# Tuning an antibody against a DUF2129 protein

The starting design is an antibody Fv whose heavy chain (HC) and light chain (LC) sit across a helix and neighboring strands of a DUF2129 domain-containing protein from Fructilactobacillus florum.

Target: MSEIPARTELIIGFLNQRSLRQLAKFGDMRYASLKMHYAIMYVNQADEQQQIEKIKQLRGIKSVAVAPTATLAADFAELNQQLSEDSQLS

Starting design: VH: EVQLVESGGGLVQPDGSLRLSCAVSGYSSDDPSFINWIRQTPGKGLEWVASVNIVEIKYYNPSVKGRITISRDGSKNTFYLQMNSLRAEDTAVYYCAKSKQTPRYYWFAVWGQGTLVTVSS VL: DIQLTQSPSSLSASVGDRVTITCRASKSVSFSGRNNLNWYQQKPGRAPKLLIYAASKLQSGVPSRFSGSGSGTHFTLTISSLQPEDFATYYCQQTFSRPYTFGQGTKVEIK

Predicted structure:
């Protein structure tokens, strides 16, 4: 039976596109908002603390949060993004 | 509206090289969504190859890392797939596609028409 | 890598039939109740077209006869009443973990 890799979802605040590009090297970037200056990235749970420490040291990173249930922050951001996407979808 | 057009396919000998192009229109400079290359082999399914976005975030399928390089021309309009050391198994229709994502979900929203690469053996 | 296996690989059906296609993942593609599983339709000579994202969410402009369900490692695509334009190949795709992968496809043919 194949094992499922444990993943941690990180919510990360960033200042600019350069810091976003550097951030992406540390995990699997799922989503970014250039307007709201945050990104959602998956990292392997085995490396979670090491990756969080490295990410916090990057220039232009404002915050790093583990998404415990991820529901409140991600749902709010998802709603705002969906409203923007709906207005731009064909 | 986003539109994608692939070009650069053709017949190439084994160990040869080819550069595919994806011309993208309607791609906003503040849209961090990815341009992706997906290939479809005859009689097989679809395989994601590589991705790049306008801020130069790049991801590769491990199966092609080292032989294939994704890039863009420094503008947001053209994206490239450089393929080296080509083999028979690289024969496929190559699509470029733009991703769409929300904080929770990710899919390939807009696809080009594809360009055929044939590696003669 | 997460492998996706579709069943059946092909089927023949008549207009008006109910068609069900399954997609099984080698590992769960769900995270916190979210299903990272998409369905695409492809007709010969054309690029794939998105039908369903997030296992069950219908893409804008896709007819309501298409529906999706499932979670974890087991997913289904259903066409409630097959129409002539639905004869195509259908693919599932996971976007839970890179590399993002596709099922091998299910060809739906007219009987």
């Amino acid at each position: 039976m194949s094992e499922i890799p444990a993943r941690t979802e990180l919510i990360i605040g960033f200042l600019n596109q350069r810091s976003l590009r550097q951030l992406a090297k540390f995990g699997d970037m799922r989503y970014a908002s250039l307007k709201m200056h945050y990104a959602i990235m998956y990292v392997n749970q085995a490396d979670e603390q090491q990756q969080i420490e490295k990410i916090k040291q990057l220039r232009g990173i404002k915050s790093v949060a583990v998404a415990p249930t991820a529901t409140l922050a991600a749902d709010f951001a998802e709603l705002n993004q969906q409203l923007s996407e709906d207005s731009q979808l064909s | 509206e986003v539109q994608l057009v692939e070009s650069g396919g053709g017949l190439v000998q084994p160990d040869g090289s080819l550069r595919l192009s994806c011309a993208v229109s309607g791609y906003s400079s503040d849209d961090p969504s990815f341009i992706n290359w997906i290939r479809q082999t005859p009689g097989k399914g679809l395989e994601w190859v590589a991705s790049v976005n306008i801020v130069e975030i790049k991801y590769y399928n491990p199966s092609v890392k080292g032989r294939i390089t994704i890039s863009r021309d420094g503008s947001k309009n053209t994206f490239y797939l450089q393929m080296n050391s080509l083999r028979a198994e690289d024969t496929a229709v190559y699509y470029c596609a733009k991703s769409k994502q929300t904080p929770r979900y990710y899919w390939f929203a807009v696809w080009g028409q594809g360009t055929l690469v044939t590696v003669s053996s | 890598d997460i492998q996706l296996t579709q069943s059946p690989s092909s089927l023949s059906a008549s207009v008006g039939d109910r068609v069900t296609i399954t997609c099984r993942a080698s590992k769960s593609v769900s995270f916190s109740g979210r299903n990272n599983l998409n369905w695409y339709q492809q007709k010969p000579g054309r690029a794939p077209k998105l039908l369903i994202y997030a296992a069950s969410k219908l893409q804008s402009g896709v007819p309501s006869r298409f529906s999706g369900s499932g979670s974890g490692t087991h997913f289904t695509l259903t066409i409630s009443s097959l129409q002539p334009e639905d004869f195509a190949t259908y693919y599932c795709q996971q976007t839970f973990s890179r590399p993002y992968t596709f099922g091998q496809g299910t060809k739906v043919e007219i009987k």

Numbering runs sequentially along each chain, and residues without an HC or LC label belong to the target. HC V55 and HC I57 rest on the helix spanning Q17 to A24, while HC Q101 and HC P103 cover Y31. The light chain hydrogen-bonds to R30 and makes salt bridges from LC R34 to E9 and from LC R98 to D28.

All structures and effects on binding are a prediction model's judgments, not measurements. Each trial mutates the best design so far, called the incumbent.

## Trial 1: HC E56G and HC P103L

Problem: HC E56 grazes R21, and HC P103 rests on Y31. What happens with glycine and leucine in their places?

Solution: The pair is predicted to be very harmful, and no reliable pose emerges. Adding glycine and removing proline could each loosen a binding loop, but their effects cannot be separated here.

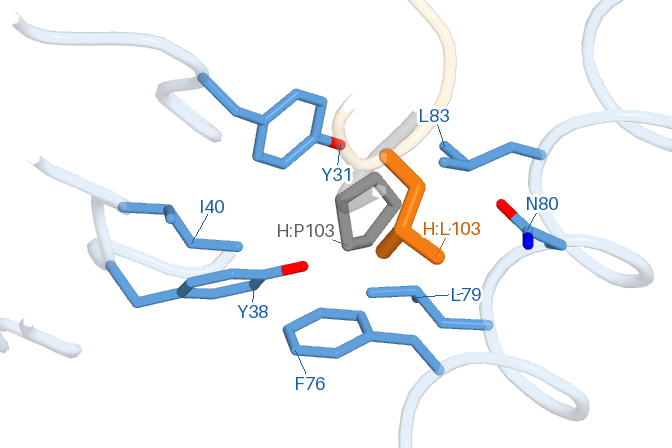
HC P103L near Y31, Y38 and I40, with the old side chain gray, the new one orange and target residues blue. Dashes in these pictures mark polar contacts in a single prediction; a bond that most other predictions lack is treated as absent in the text.

## Trial 2: HC T102W

Problem: HC T102 only brushes Y31. How does a much larger tryptophan fare?

Solution: This mutation is predicted to be harmful. Tryptophan reaches Q81, and LC R98 loses its hydrogen bond to the M29 backbone. Other contacts appear, so the bulk may be rearranging the interface without improving its fit.

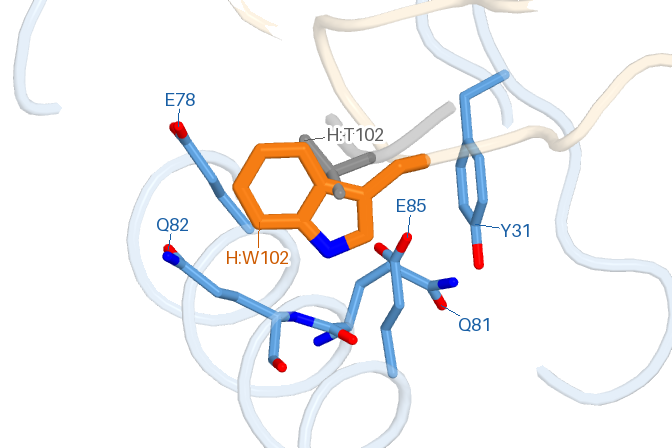
HC T102W with Y31, E78 and Q81.

## Trial 3: HC S29N and HC E56V

Problem: HC S29 has no lasting target contact, and HC E56 lies just within reach of R21. What do asparagine and valine change?

Solution: Together they are predicted to be harmful. Asparagine stays unengaged and valine still skims R21, so the contacts offer no explanation.

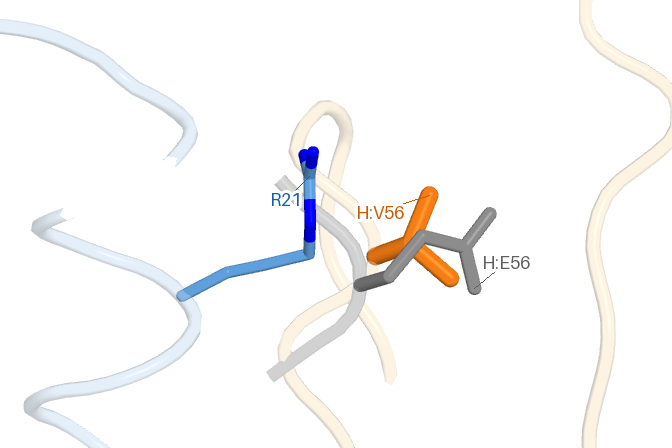
HC E56V beside R21.

## Trial 4: LC F96L

Problem: LC F96 lies against R7. Does trading its ring for leucine matter?

Solution: The swap is predicted to be harmless but no improvement, so the incumbent stays. Leucine and LC F31 meet Y42, and LC Y100 hydrogen-bonds to D28, while LC R98 releases the M29 backbone. These gains and losses plausibly cancel.

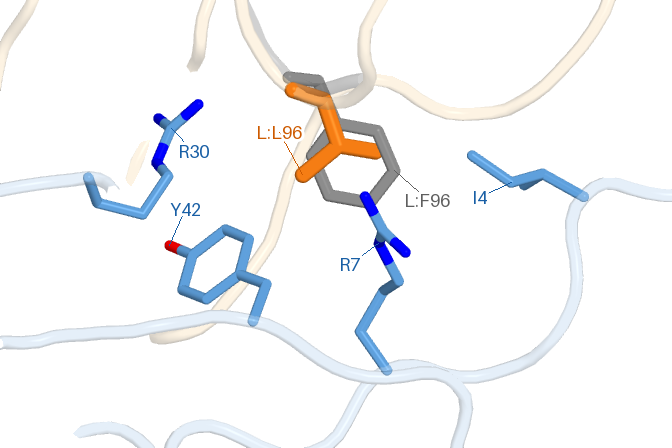
LC F96L among I4, R7, R30 and Y42.

## Trial 5: LC R34H and LC N36Y

Problem: LC R34 forms a salt bridge with E9, and LC N36 hydrogen-bonds to R30. How do histidine and tyrosine compare?

Solution: The prediction is that they are harmful. Histidine has no steady partner, tyrosine lies on R30 and hydrogen-bonds to Y42, and the binder shifts. The lost charge pair, the added bulk or both may be responsible.

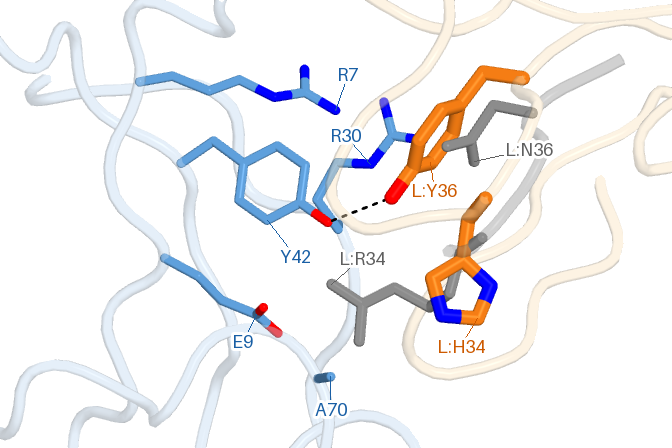
LC R34H and LC N36Y with E9, R30 and Y42.

## Trial 6: HC D31S and HC R104A

Problem: HC D31 makes no steady contact, whereas HC R104 pairs with D75. What follows from removing both charges?

Solution: The effect is predicted to be neutral, and neither mutation is kept. Serine hydrogen-bonds to the A32 backbone, and alanine hardly reaches R30. Either the D75 salt bridge contributes little or the serine compensates.

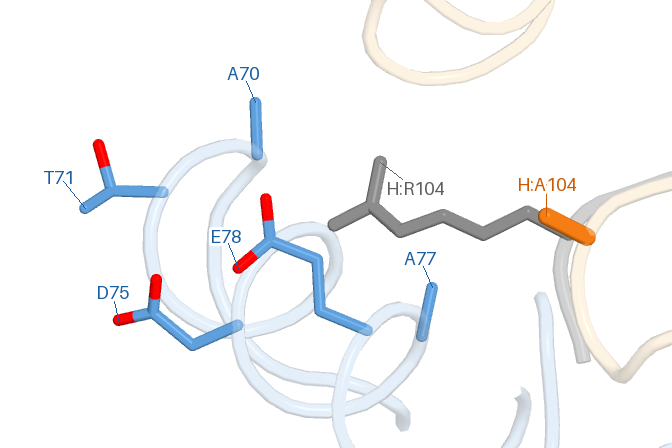
HC R104A near D75, A77 and E78.

## Trial 7: HC S29L and HC E56L

Problem: HC S29 sits clear of the target, and HC E56 grazes R21. What does leucine do at both sites?

Solution: This pair is predicted to be harmless, leaving the incumbent in place. Neither leucine gains a partner, though LC S28 and LC F96 pick up P5. The negative charge of HC E56 appears dispensable, at least in this combination.

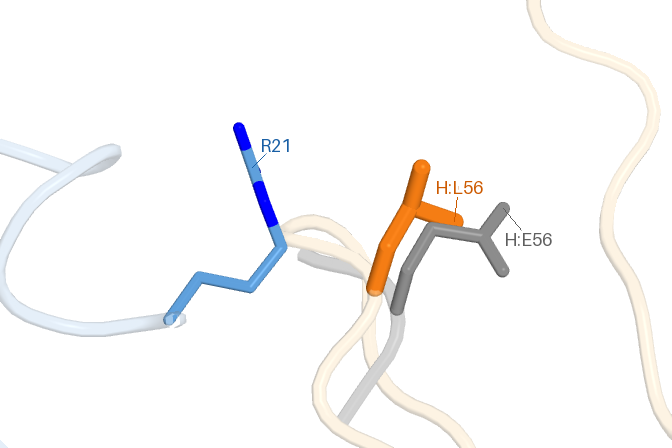
HC E56L beside R21.

## Trial 8: HC K100V and LC R98F

Problem: HC K100 has no steady partner, while LC R98 salt-bridges D28 and hydrogen-bonds to the M29 backbone. How do hydrophobic replacements perform?

Solution: They are predicted to be harmful, with the binder's placement left uncertain. Phenylalanine cannot reproduce arginine's polar contacts, which is a likely cause, although the valine may contribute.

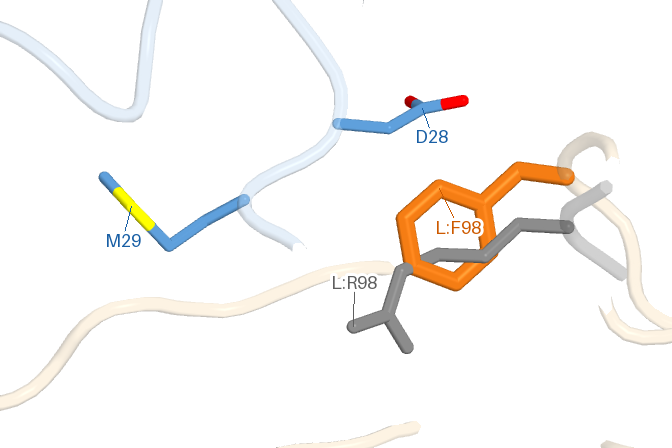
LC R98F with D28 and M29.

## Trial 9: HC Y105I

Problem: HC Y105 does not consistently touch the target. Does isoleucine make a difference?

Solution: Isoleucine is predicted to be harmful. It also stays off the target, while HC R104 now meets E9. The contacts do not explain the loss; perhaps tyrosine supports the loop's shape.

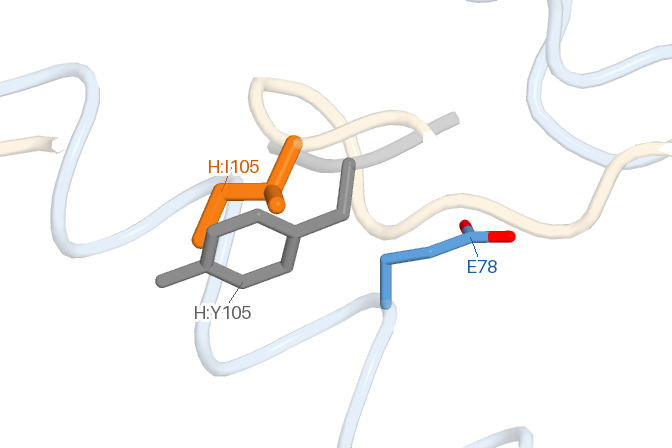
HC Y105I near E78.

## Trial 10: HC K100W

Problem: HC K100 makes no lasting contact. What happens when it becomes tryptophan?

Solution: A harmful effect is predicted. The ring settles against Q88, near the target's C terminus, and the pose moves. Accommodating so large a group may disturb the fit elsewhere.

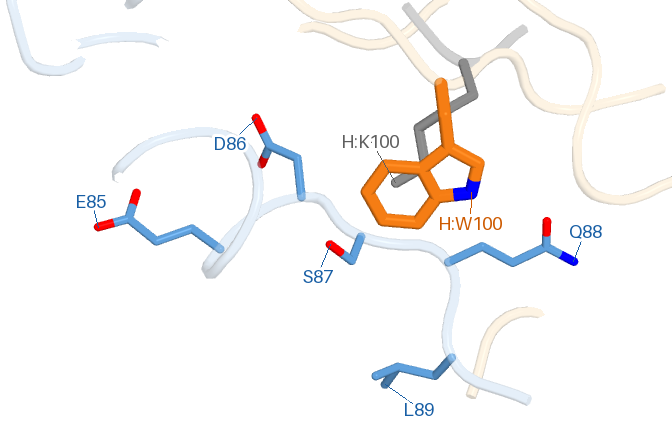
HC K100W alongside E85 through L89.

## Trial 11: HC Y106H and LC S32R

Problem: HC Y106 brushes R30, and LC S32 has no steady partner. What do histidine and arginine bring?

Solution: The pair is predicted to be helpful and becomes the incumbent. Histidine lies against R30 and hydrogen-bonds to its backbone. Arginine salt-bridges E9, bonds to the A67 backbone and rests on T69. HC Q101 and LC F96 also gain bonds to the R30 backbone, while LC N36 and LC Y100 lose their bonds to that residue.

A compact polar ring plausibly suits the exposed backbone, and a long positive side chain suits the acidic E9. Either mutation, or both, could carry the gain.

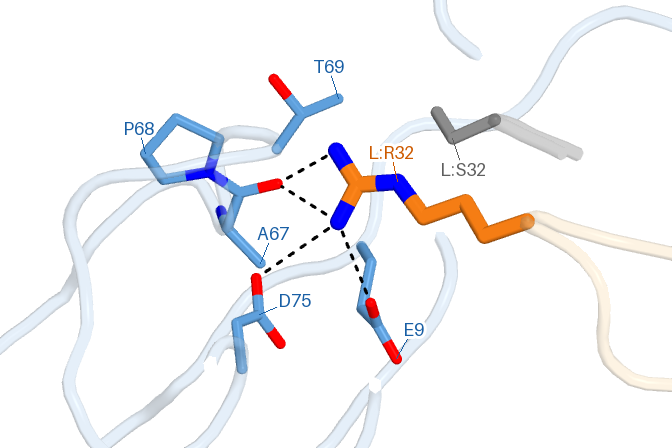
LC S32R with E9, A67, P68 and T69.

## Trial 12: HC Q101I and LC K57N

Problem: HC Q101 now hydrogen-bonds to the R30 backbone, and LC K57 is unengaged. How do isoleucine and asparagine fare?

Solution: This combination is predicted to be harmful. Isoleucine leans on Y31 but has no polar group to keep the bond, and HC P32 loses L34. Poorer fit along this stretch is a possible cause, though the light-chain mutation cannot be excluded.

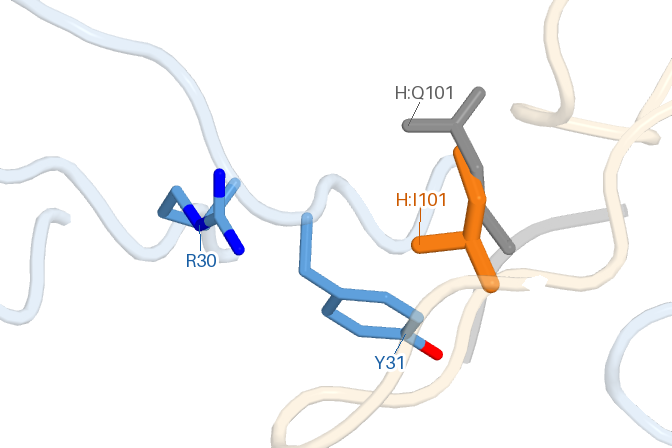
HC Q101I beside R30 and Y31.

## Trial 13: HC Q101F

Problem: What if HC Q101, with its bond to the R30 backbone, becomes phenylalanine?

Solution: Phenylalanine is predicted to be harmless, and the incumbent keeps glutamine. The ring covers R30 and Y31, and HC H106 adds a hydrogen bond to R30. These contacts may repay the loss of glutamine's bond.

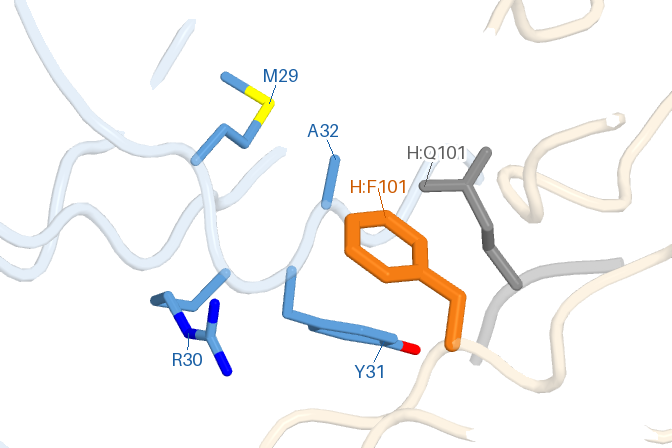
HC Q101F with M29, R30, Y31 and A32.

## Trial 14: HC P103A

Problem: HC P103 sits against Y31. How does alanine compare?

Solution: The mutation is predicted to be harmful. Alanine scarcely reaches Y31. Proline probably supplies both a surface for the aromatic ring and a restraint on the loop's backbone.

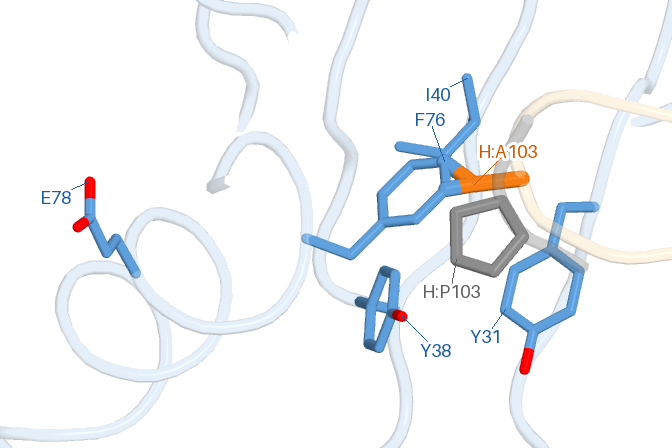
HC P103A near Y31, Y38 and I40.

## Trial 15: HC P32V and LC K57T

Problem: HC P32 contacts A32 and L34, while LC K57 has no steady partner. What do valine and threonine do?

Solution: Their predicted effect is neutral, so neither carries forward. Valine keeps both contacts and threonine stays unengaged, though HC V55 loses touch with L34. A small nonpolar side chain seems sufficient in place of this proline.

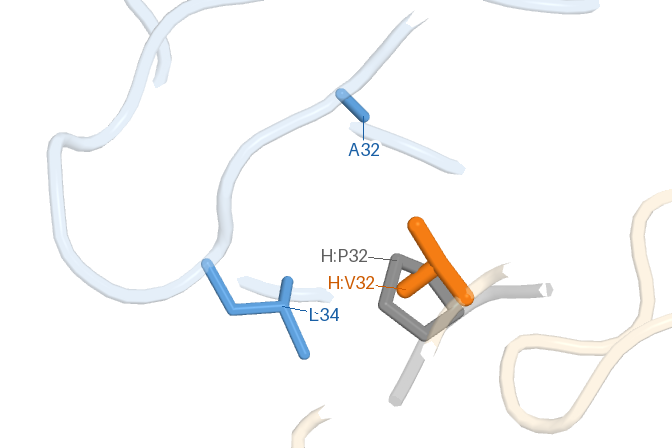
HC P32V with A32 and L34.

## Trial 16: LC F96H

Problem: In the incumbent, LC F96 rests on I4 and makes a backbone hydrogen bond to R30. What changes with histidine?

Solution: Histidine is predicted to be helpful and joins the incumbent. It keeps the R30 bond, lies against R7 and hydrogen-bonds to it through both backbone and side chain. HC P103 gains I40 and LC R34 bonds to Y42, although LC R98 releases M29. A ring that can both pack and hydrogen-bond likely suits this polar site better than phenylalanine or leucine.

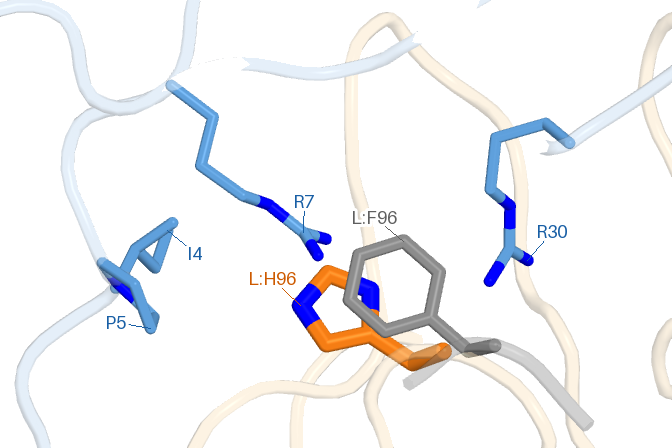
LC F96H among I4, P5, R7 and R30.

## Trial 17: HC S99E and HC K100Q

Problem: HC S99 has no lasting contact, and HC K100 now skims Q88 and L89. How do glutamate and glutamine perform?

Solution: Together they are predicted to be helpful, and both are kept. Neither touches the target steadily, so direct contacts cannot account for the gain. A change in the loop's charge or shape is one possibility.

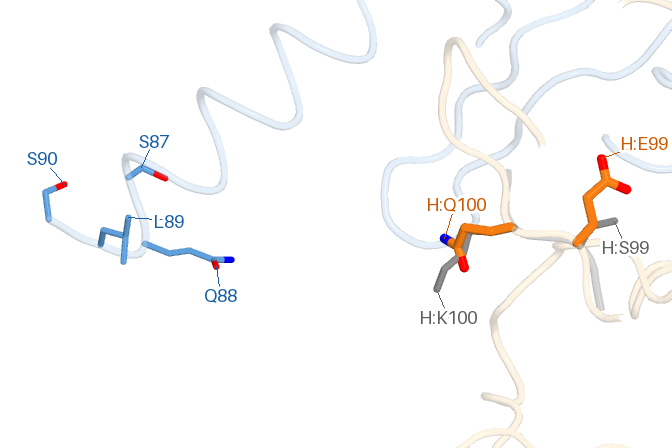
HC S99E and HC K100Q near S87 through S90.

## Trial 18: HC R104L

Problem: HC R104 has no steady partner in this incumbent. Does leucine alter anything?

Solution: The change is predicted to be harmless but brings no advantage, and the incumbent stands. Leucine is likewise unengaged, and HC P103 loses I40. As with alanine earlier, the arginine appears to matter little.

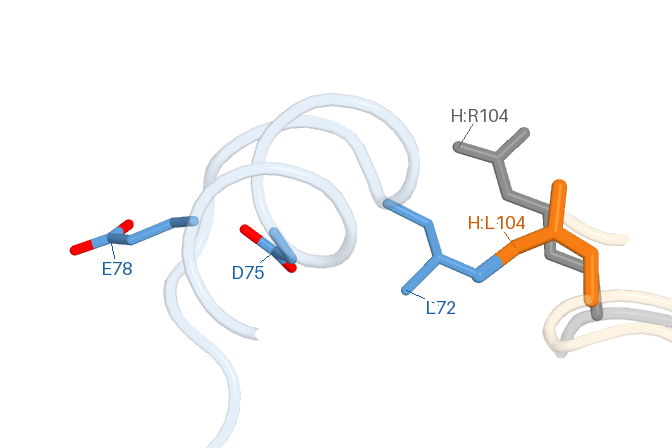
HC R104L near L72, D75 and E78.

## The resulting design

The best design comes from trial 17 and carries HC S99E, HC K100Q, HC Y106H, LC S32R and LC F96H. It is predicted to be far better than the start, with moderate confidence in its modelled interface.

Final design: VH: EVQLVESGGGLVQPDGSLRLSCAVSGYSSDDPSFINWIRQTPGKGLEWVASVNIVEIKYYNPSVKGRITISRDGSKNTFYLQMNSLRAEDTAVYYCAKEQQTPRYHWFAVWGQGTLVTVSS VL: DIQLTQSPSSLSASVGDRVTITCRASKSVSFRGRNNLNWYQQKPGRAPKLLIYAASKLQSGVPSRFSGSGSGTHFTLTISSLQPEDFATYYCQQTHSRPYTFGQGTKVEIK

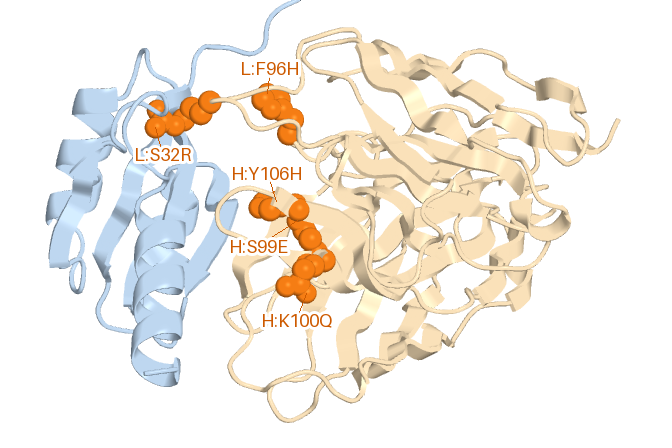
The final complex, with the target pale blue, the binder pale orange and side chains that differ from the start as orange spheres.

## What this target wants

The predictions favor polar side chains that also pack around R7, E9 and R30. Histidines at HC 106 and LC 96 engage R30 and R7, and arginines at LC 32, LC 34 and LC 98 pair with the acids E9 and D28. HC 101 accepts either glutamine's hydrogen bond or phenylalanine's broad surface.

Nonpolar contacts complete the modelled interface: proline at HC 103 on Y31, proline or valine at HC 32 on A32 and L34, and the untested HC V55 and HC I57 on the helix. Away from direct contact, HC E99 and HC Q100 are favored as a pair, and HC 104 is tolerant.

The predictions argue against replacing HC P103, putting tryptophan at HC 100 or HC 102, or changing HC Y105 to isoleucine. They also favor keeping LC R34 and LC R98, although each is replaced only alongside another mutation.